# Shaping a nanobody against an Smr domain-containing protein

The target was an Smr domain-containing protein from unclassified Gammaproteobacteria.

Target sequence: MTNLKLDLHGFRHHEVPLKVENFLYLNQENMPILIICGNSQKMINIVKDVLEGIDCTFEIGSGINYGCIIVRKI

Starting nanobody, numbered sequentially along the chain: EVQLVESGGGLVQPGRSLTLSCAASGFSIGIYRMGWYRQAPGKQRELVAAIKLDEIDYADSVKGRFTISRDNAKNSIYLQMNSLRPEDTALYYCARRDRGYGRGDIYVWGQGTQVTVSS

This is the structural model for those sequences.
Amino acid sequence: MTNLKLDLHGFRHHEVPLKVENFLYLNQENMPILIICGNSQKMINIVKDVLEGIDCTFEIGSGINYGCIIVRKI
Amino acid sequence: EVQLVESGGGLVQPGRSLTLSCAASGFSIGIYRMGWYRQAPGKQRELVAAIKLDEIDYADSVKGRFTISRDNAKNSIYLQMNSLRPEDTALYYCARRDRGYGRGDIYVWGQGTQVTVSS
Repeated sequence: MTNLKLDLHGFRHHEVPLKVENFLYLNQENMPILIICGNSQKMINIVKDVLEGIDCTFEIGSGINYGCIIVRKI
Repeated sequence: EVQLVESGGGLVQPGRSLTLSCAASGFSIGIYRMGWYRQAPGKQRELVAAIKLDEIDYADSVKGRFTISRDNAKNSIYLQMNSLRPEDTALYYCARRDRGYGRGDIYVWGQGTQVTVSS
């Protein structure tokens, strides 16, 4: 199964919620999706807040997977 | 800023129809749970209809008469209200419902639009 990726490097924090919302809407049939937040806890929290609001199933990476979030199901 | 703006309310006779509109800004509606709620004087606000992706839910009192729909290009939801009855008289609100998990659900509300069904 090929994972689609949304790489958030280079986006400003205020741009991120709409980018995530639109990407998930357009790719809802292509789960799981990997969101790459980078080495920024603030970016991770912004994405986490969006995903919680949508009420989707997701996993926040830790350790070697720090900075990645996997969205399993909307 | 996240904002919801309702329109389309009015005074109508029983048995007639109205269409309510809710334009959203500051977020993309397609992925969120969006809904219509109503509050009659002296009563609690109640769910009328909700839509998330392909899932639609209606209150029992409006099934078969009301239809919720979504237009992602216009970032809007609609409520088509047919066969209106006096008991449908209420202030109708558009809302986005976010899960708060252990902190309770969080709502973003519009200002409301009045629907009055009367002879």

Every structure and every verdict on binding here came from prediction, and none from measurement.

## The CDR loops and the target's helices

Let's begin in the nanobody's CDR3 with D98S, where Asp98 rested against the target's Gly53. The variant ranked about level with the starting design, which remained the parent sequence. Serine kept that contact, suggesting that the negative charge added little. Elsewhere, the binder's Ser28 gained packing on target Glu21, while its Lys52 lost packing on target Ile54.

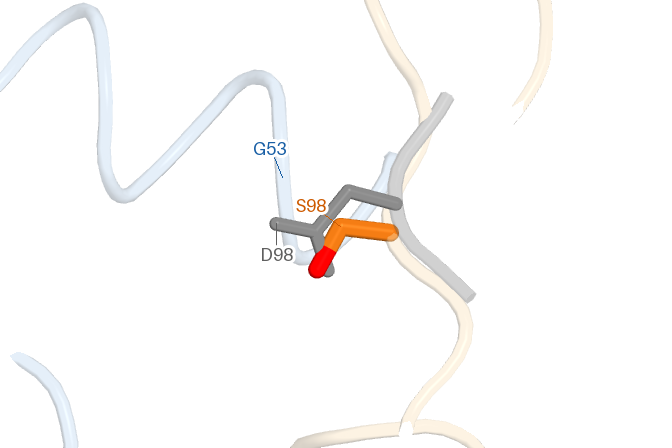
D98S is shown beside target Gly53, with the old side chain gray, the new one orange and target residues blue. Here and below, any dashes link polar atoms that lie close in one sampled model; the discussion ignores those that don't recur across predictions.

Over in CDR1, F27Y added a hydroxyl to a phenylalanine that only grazed the target's Leu18 and Glu21. This mutation was expected to hurt binding. No reliable pose emerged, and such faint original contacts did not explain the loss.

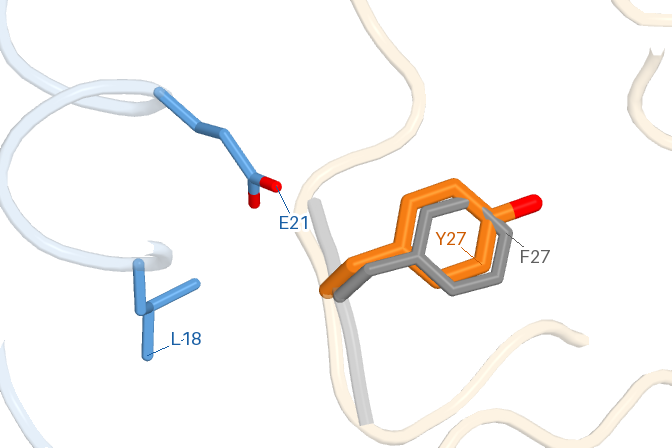
F27Y is shown with target Leu18 and Glu21.

Y101R replaced a CDR3 tyrosine that lay against the target's Glu52 and hydrogen-bonded to its Asp55. The ranking hardly moved, so tyrosine stayed. Arginine formed salt bridges with target Asp49 and Glu52, but it gave up the Asp55 bond and sat near the target's positively charged Lys48. Those gains and costs may have cancelled.

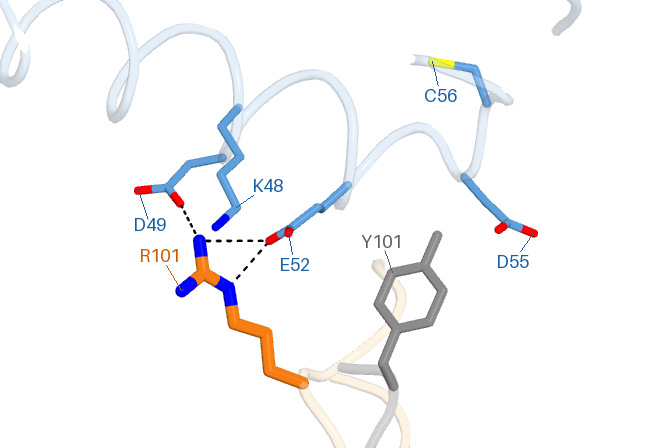
Y101R is shown with target Lys48, Asp49, Glu52, Asp55 and Cys56.

## CDR1 around the target's Glu21 and Tyr25

Now consider Y32Q. The binder's Tyr32 hydrogen-bonded to target Glu21 and packed against Glu21, Gly53 and Ile54, spanning two helical stretches. Glutamine ranked worse, and the complex could not be modelled with confidence. An amide can still donate a hydrogen bond, so the missing ingredient was probably the flat, rigid ring.

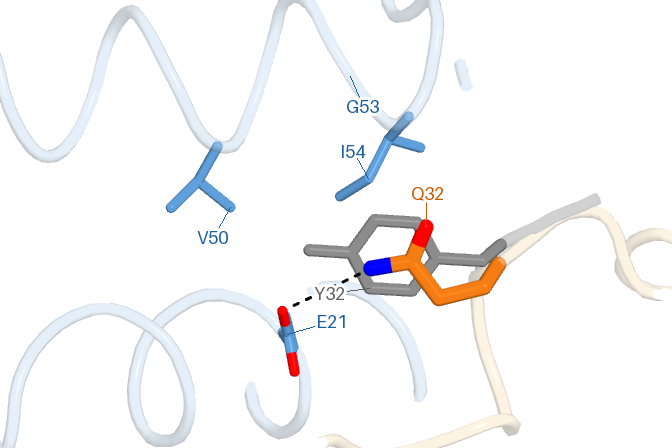
Y32Q is shown with target Glu21, Val50, Gly53 and Ile54.

Y32H put histidine in place of the same tyrosine, between target Glu21 and Ile54. It was expected to make little difference and was not kept. Histidine preserved the hydrogen bond and the packing on both residues, though it lost Gly53. A smaller aromatic ring with a donor apparently sufficed.

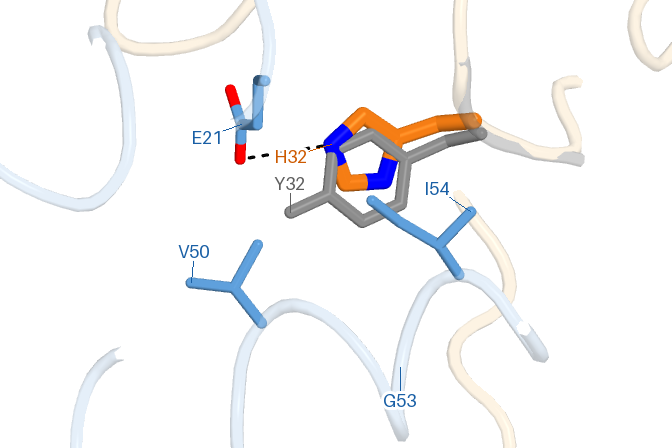
Y32H is shown with target Glu21, Val50, Gly53 and Ile54.

Nearby, the binder's Gly30 just brushed the target's Tyr25, and G30A gave it a methyl group. The result was roughly a tie, leaving the parent sequence unchanged. Alanine packed on Tyr25, but the binder's Asn72 stopped doing so, and its Ser28 lost a hydrogen bond to target Asn22. It looked like an even trade.

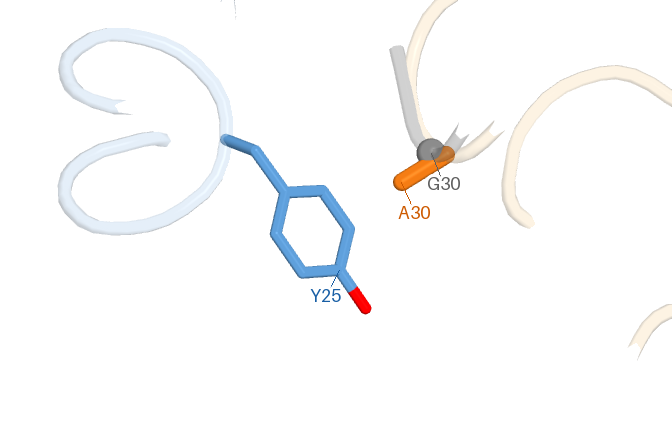
G30A is shown with target Tyr25.

What about I31F? The binder's Ile31 nestled among the target's Glu21, Leu24, Tyr25, Ile54 and Ile74, a largely hydrophobic patch. Phenylalanine ranked far worse and yielded no trustworthy pose. It was greasy enough for these neighbours, so its size and shape were the likely trouble.

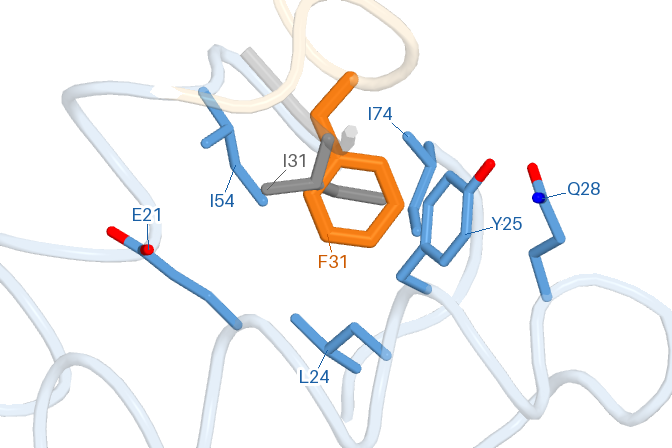
I31F is shown with target Glu21, Leu24, Tyr25, Gln28, Ile54 and Ile74.

G30V returned to the glycine at the edge of target Tyr25. Here the prediction was that valine would hurt. The binding geometry was left uncertain, but a branched side chain may have crowded the tyrosine or strained the loop.

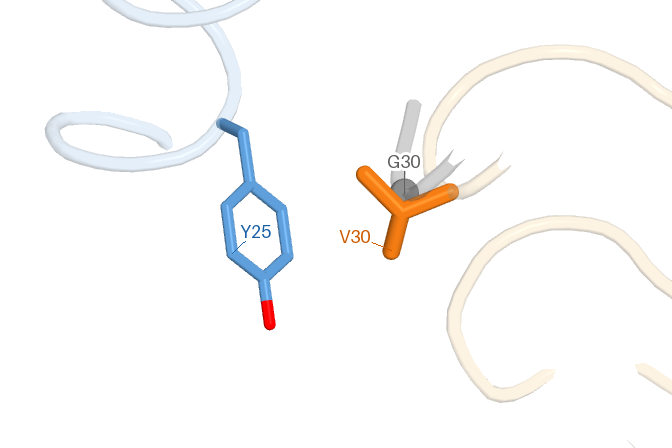
G30V is shown with target Tyr25.

I31V trimmed one carbon from the isoleucine lodged among target Glu21, Leu24, Tyr25, Ile54 and Ile74. This variant ranked better and became the parent sequence. Valine kept all those partners except Ile74. With no new contact to explain the gain, an easier fit in a tight space was only a plausible guess.

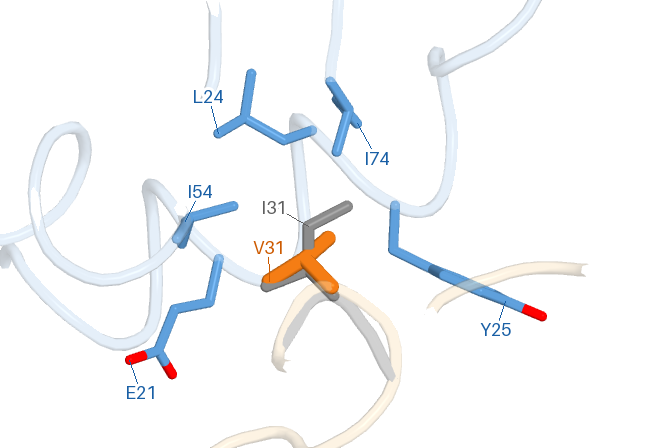
I31V is shown with target Glu21, Leu24, Tyr25, Ile54 and Ile74.

## CDR2 and CDR1 around the target's Ile54

With Val31 in place, we come to K52G in CDR2. Lys52 leaned on the target's Ile54 and hydrogen-bonded to its backbone. Removing the side chain was expected to hurt badly, and the nanobody could no longer be placed reliably. Glycine could offer neither side-chain interaction, and it may also have loosened the loop.

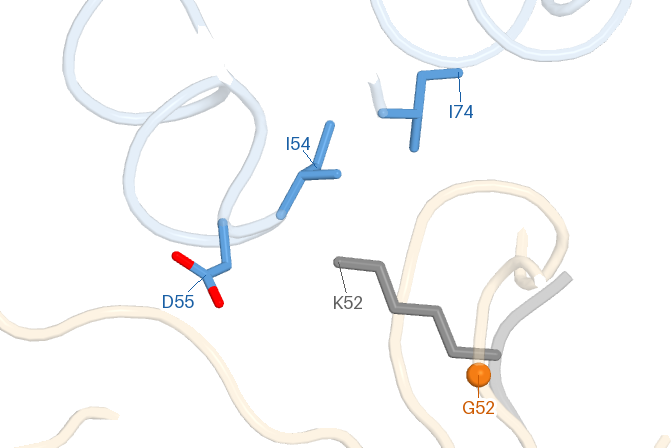
K52G is shown laid onto the parent's pose, with target Ile54, Asp55 and Ile74.

V31H exchanged the valine touching target Glu21, Leu24, Tyr25 and Ile54 for histidine. Against the parent sequence, it ranked far worse. There was no dependable model to inspect, but like phenylalanine, the ring was probably too bulky, and its polarity may have added to the cost.

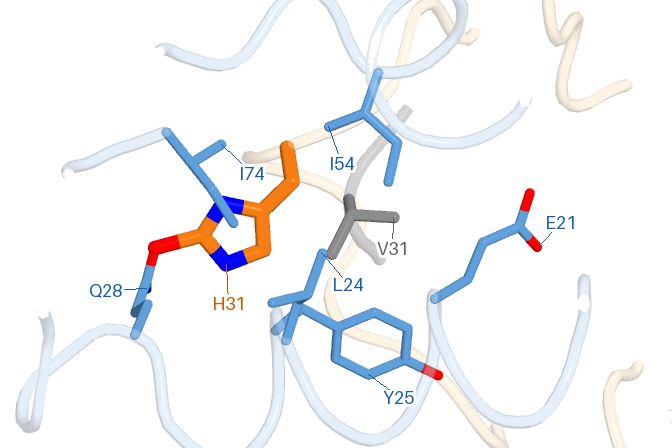
V31H is shown with target Glu21, Leu24, Tyr25, Gln28, Ile54 and Ile74.

Next door came Y32K. In this parent, Tyr32 hydrogen-bonded to target Glu21 and pressed against both Glu21 and Ile54. Lysine was expected to hurt a great deal. You might have imagined a salt bridge to the glutamate, but no convincing complex appeared. As with glutamine, a flexible chain seemed a poor substitute for a ring.

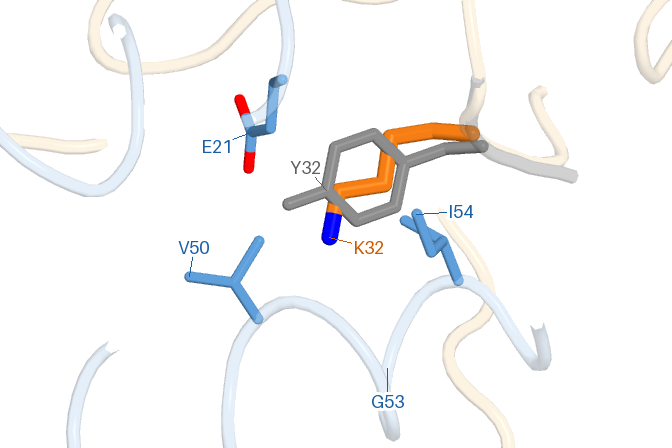
Y32K is shown with target Glu21, Val50, Gly53 and Ile54.

## CDR1 along the target helix from Leu18 to Tyr25

S28T added a methyl group to Ser28, which hydrogen-bonded to target Asn22 and, through its own backbone, to target Glu21. Threonine was expected to help, and it joined Val31 in the parent sequence. Both bonds survived, and the residue now also packed against Glu21 and Tyr25. Farther off, the binder's Arg99 gained a backbone-to-backbone hydrogen bond with target Gly53. The benefit plausibly came from adding contact while preserving the polar bonds.

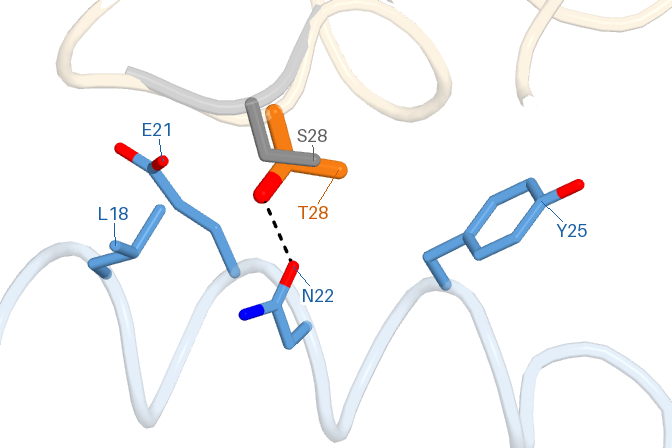
S28T is shown with target Leu18, Glu21, Asn22 and Tyr25.

On that background, Y32W replaced the tyrosine, which bonded to target Glu21 and lay against Glu21, Gly53 and Ile54. The variant ranked far better and took over as the parent sequence. Tryptophan made the same contacts, offering a broader ring and an NH donor.

Around it, the binder's Val31 and Lys52 both reached target Ile74, and its Arg97 formed a salt bridge with target Asp55, although its Asp98 let go of Gly53. The larger ring may have seated the whole nanobody more snugly.

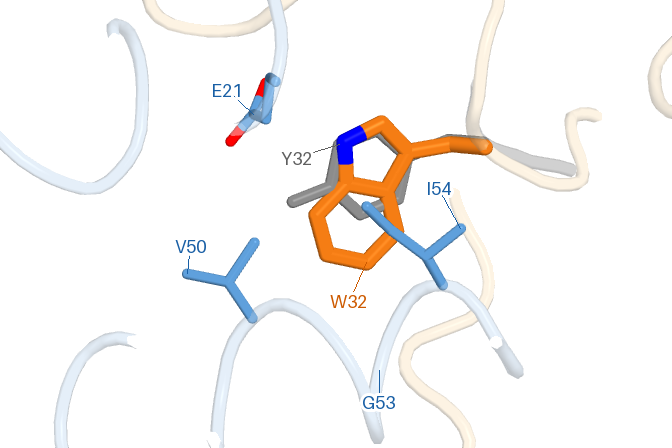
Y32W is shown with target Glu21, Val50, Gly53 and Ile54.

At the start of CDR1, G26R replaced a glycine that only skimmed the target's Leu18. The expected effect was neutral, so glycine stayed. Arginine made just the same glancing contact, suggesting that this position lay on the rim of the interface.

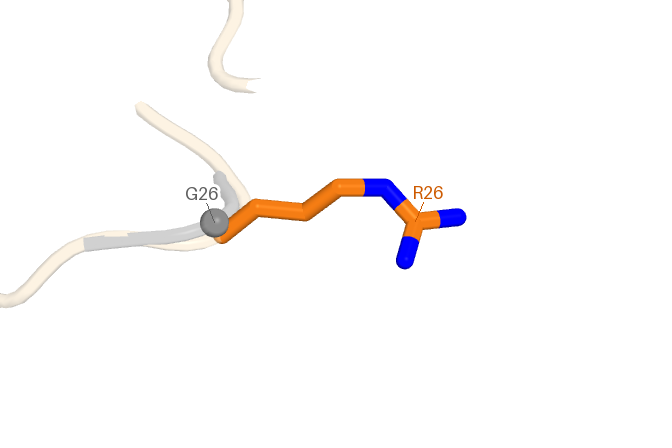
G26R is shown with no target residue close enough to be drawn.

G30F put an aromatic ring on the glycine that lightly touched target Tyr25. It ranked far worse than the parent sequence and gave no credible pose. Alanine had been tolerated here and valine had ranked worse, so the penalty grew with size, as one would expect if room were short.

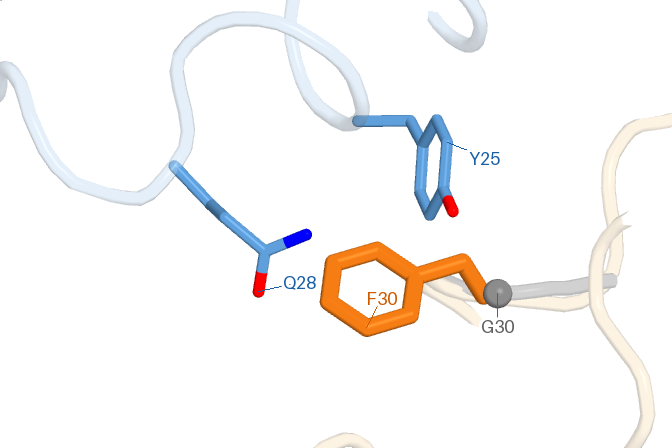
G30F is shown laid onto the parent's pose, with target Tyr25 and Gln28.

## The interface as a whole

The best design overall carried S28T+I31V+Y32W. It ranked far better than the start, and its interface was predicted with confidence.

Final nanobody: EVQLVESGGGLVQPGRSLTLSCAASGFTIGVWRMGWYRQAPGKQRELVAAIKLDEIDYADSVKGRFTISRDNAKNSIYLQMNSLRPEDTALYYCARRDRGYGRGDIYVWGQGTQVTVSS

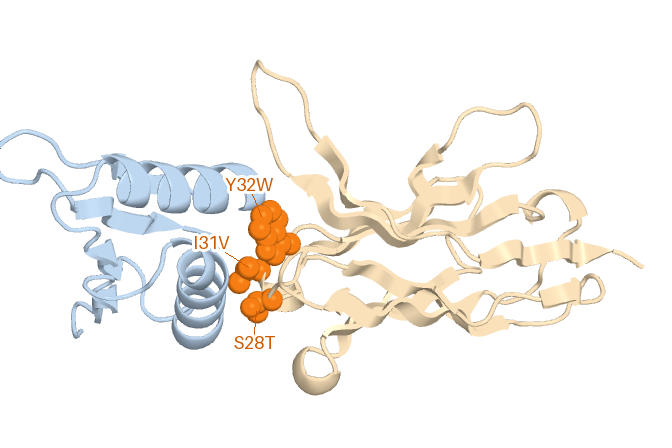
The final complex is shown with the target pale blue, the binder pale orange and the side chains that differ from the start as orange spheres.

So what did this target want? In CDR1, the predictions favored threonine at 28, combining hydrogen bonds to target Glu21 and Asn22 with packing on Tyr25. At 31 they favored a compact aliphatic residue, valine, for the hydrophobic patch. At 32 they favored an aromatic hydrogen-bond donor, tryptophan above the others tried, between target Glu21 and Ile54.

Beyond CDR1, they favored keeping the binder's Lys52 against the backbone of target Ile54. The binder's Leu53 and Asn72 met target Ile74 and Tyr25, respectively, though neither was varied. CDR3 faced the target's acidic Glu52 and Asp55 with Arg97, Arg99, Tyr101 and Arg103, and it tolerated the mutations tried at 98 and 101.

The predictions argued against valine or phenylalanine at binder position 30, rings at 31, flexible polar chains at 32, tyrosine at 27 and glycine at 52.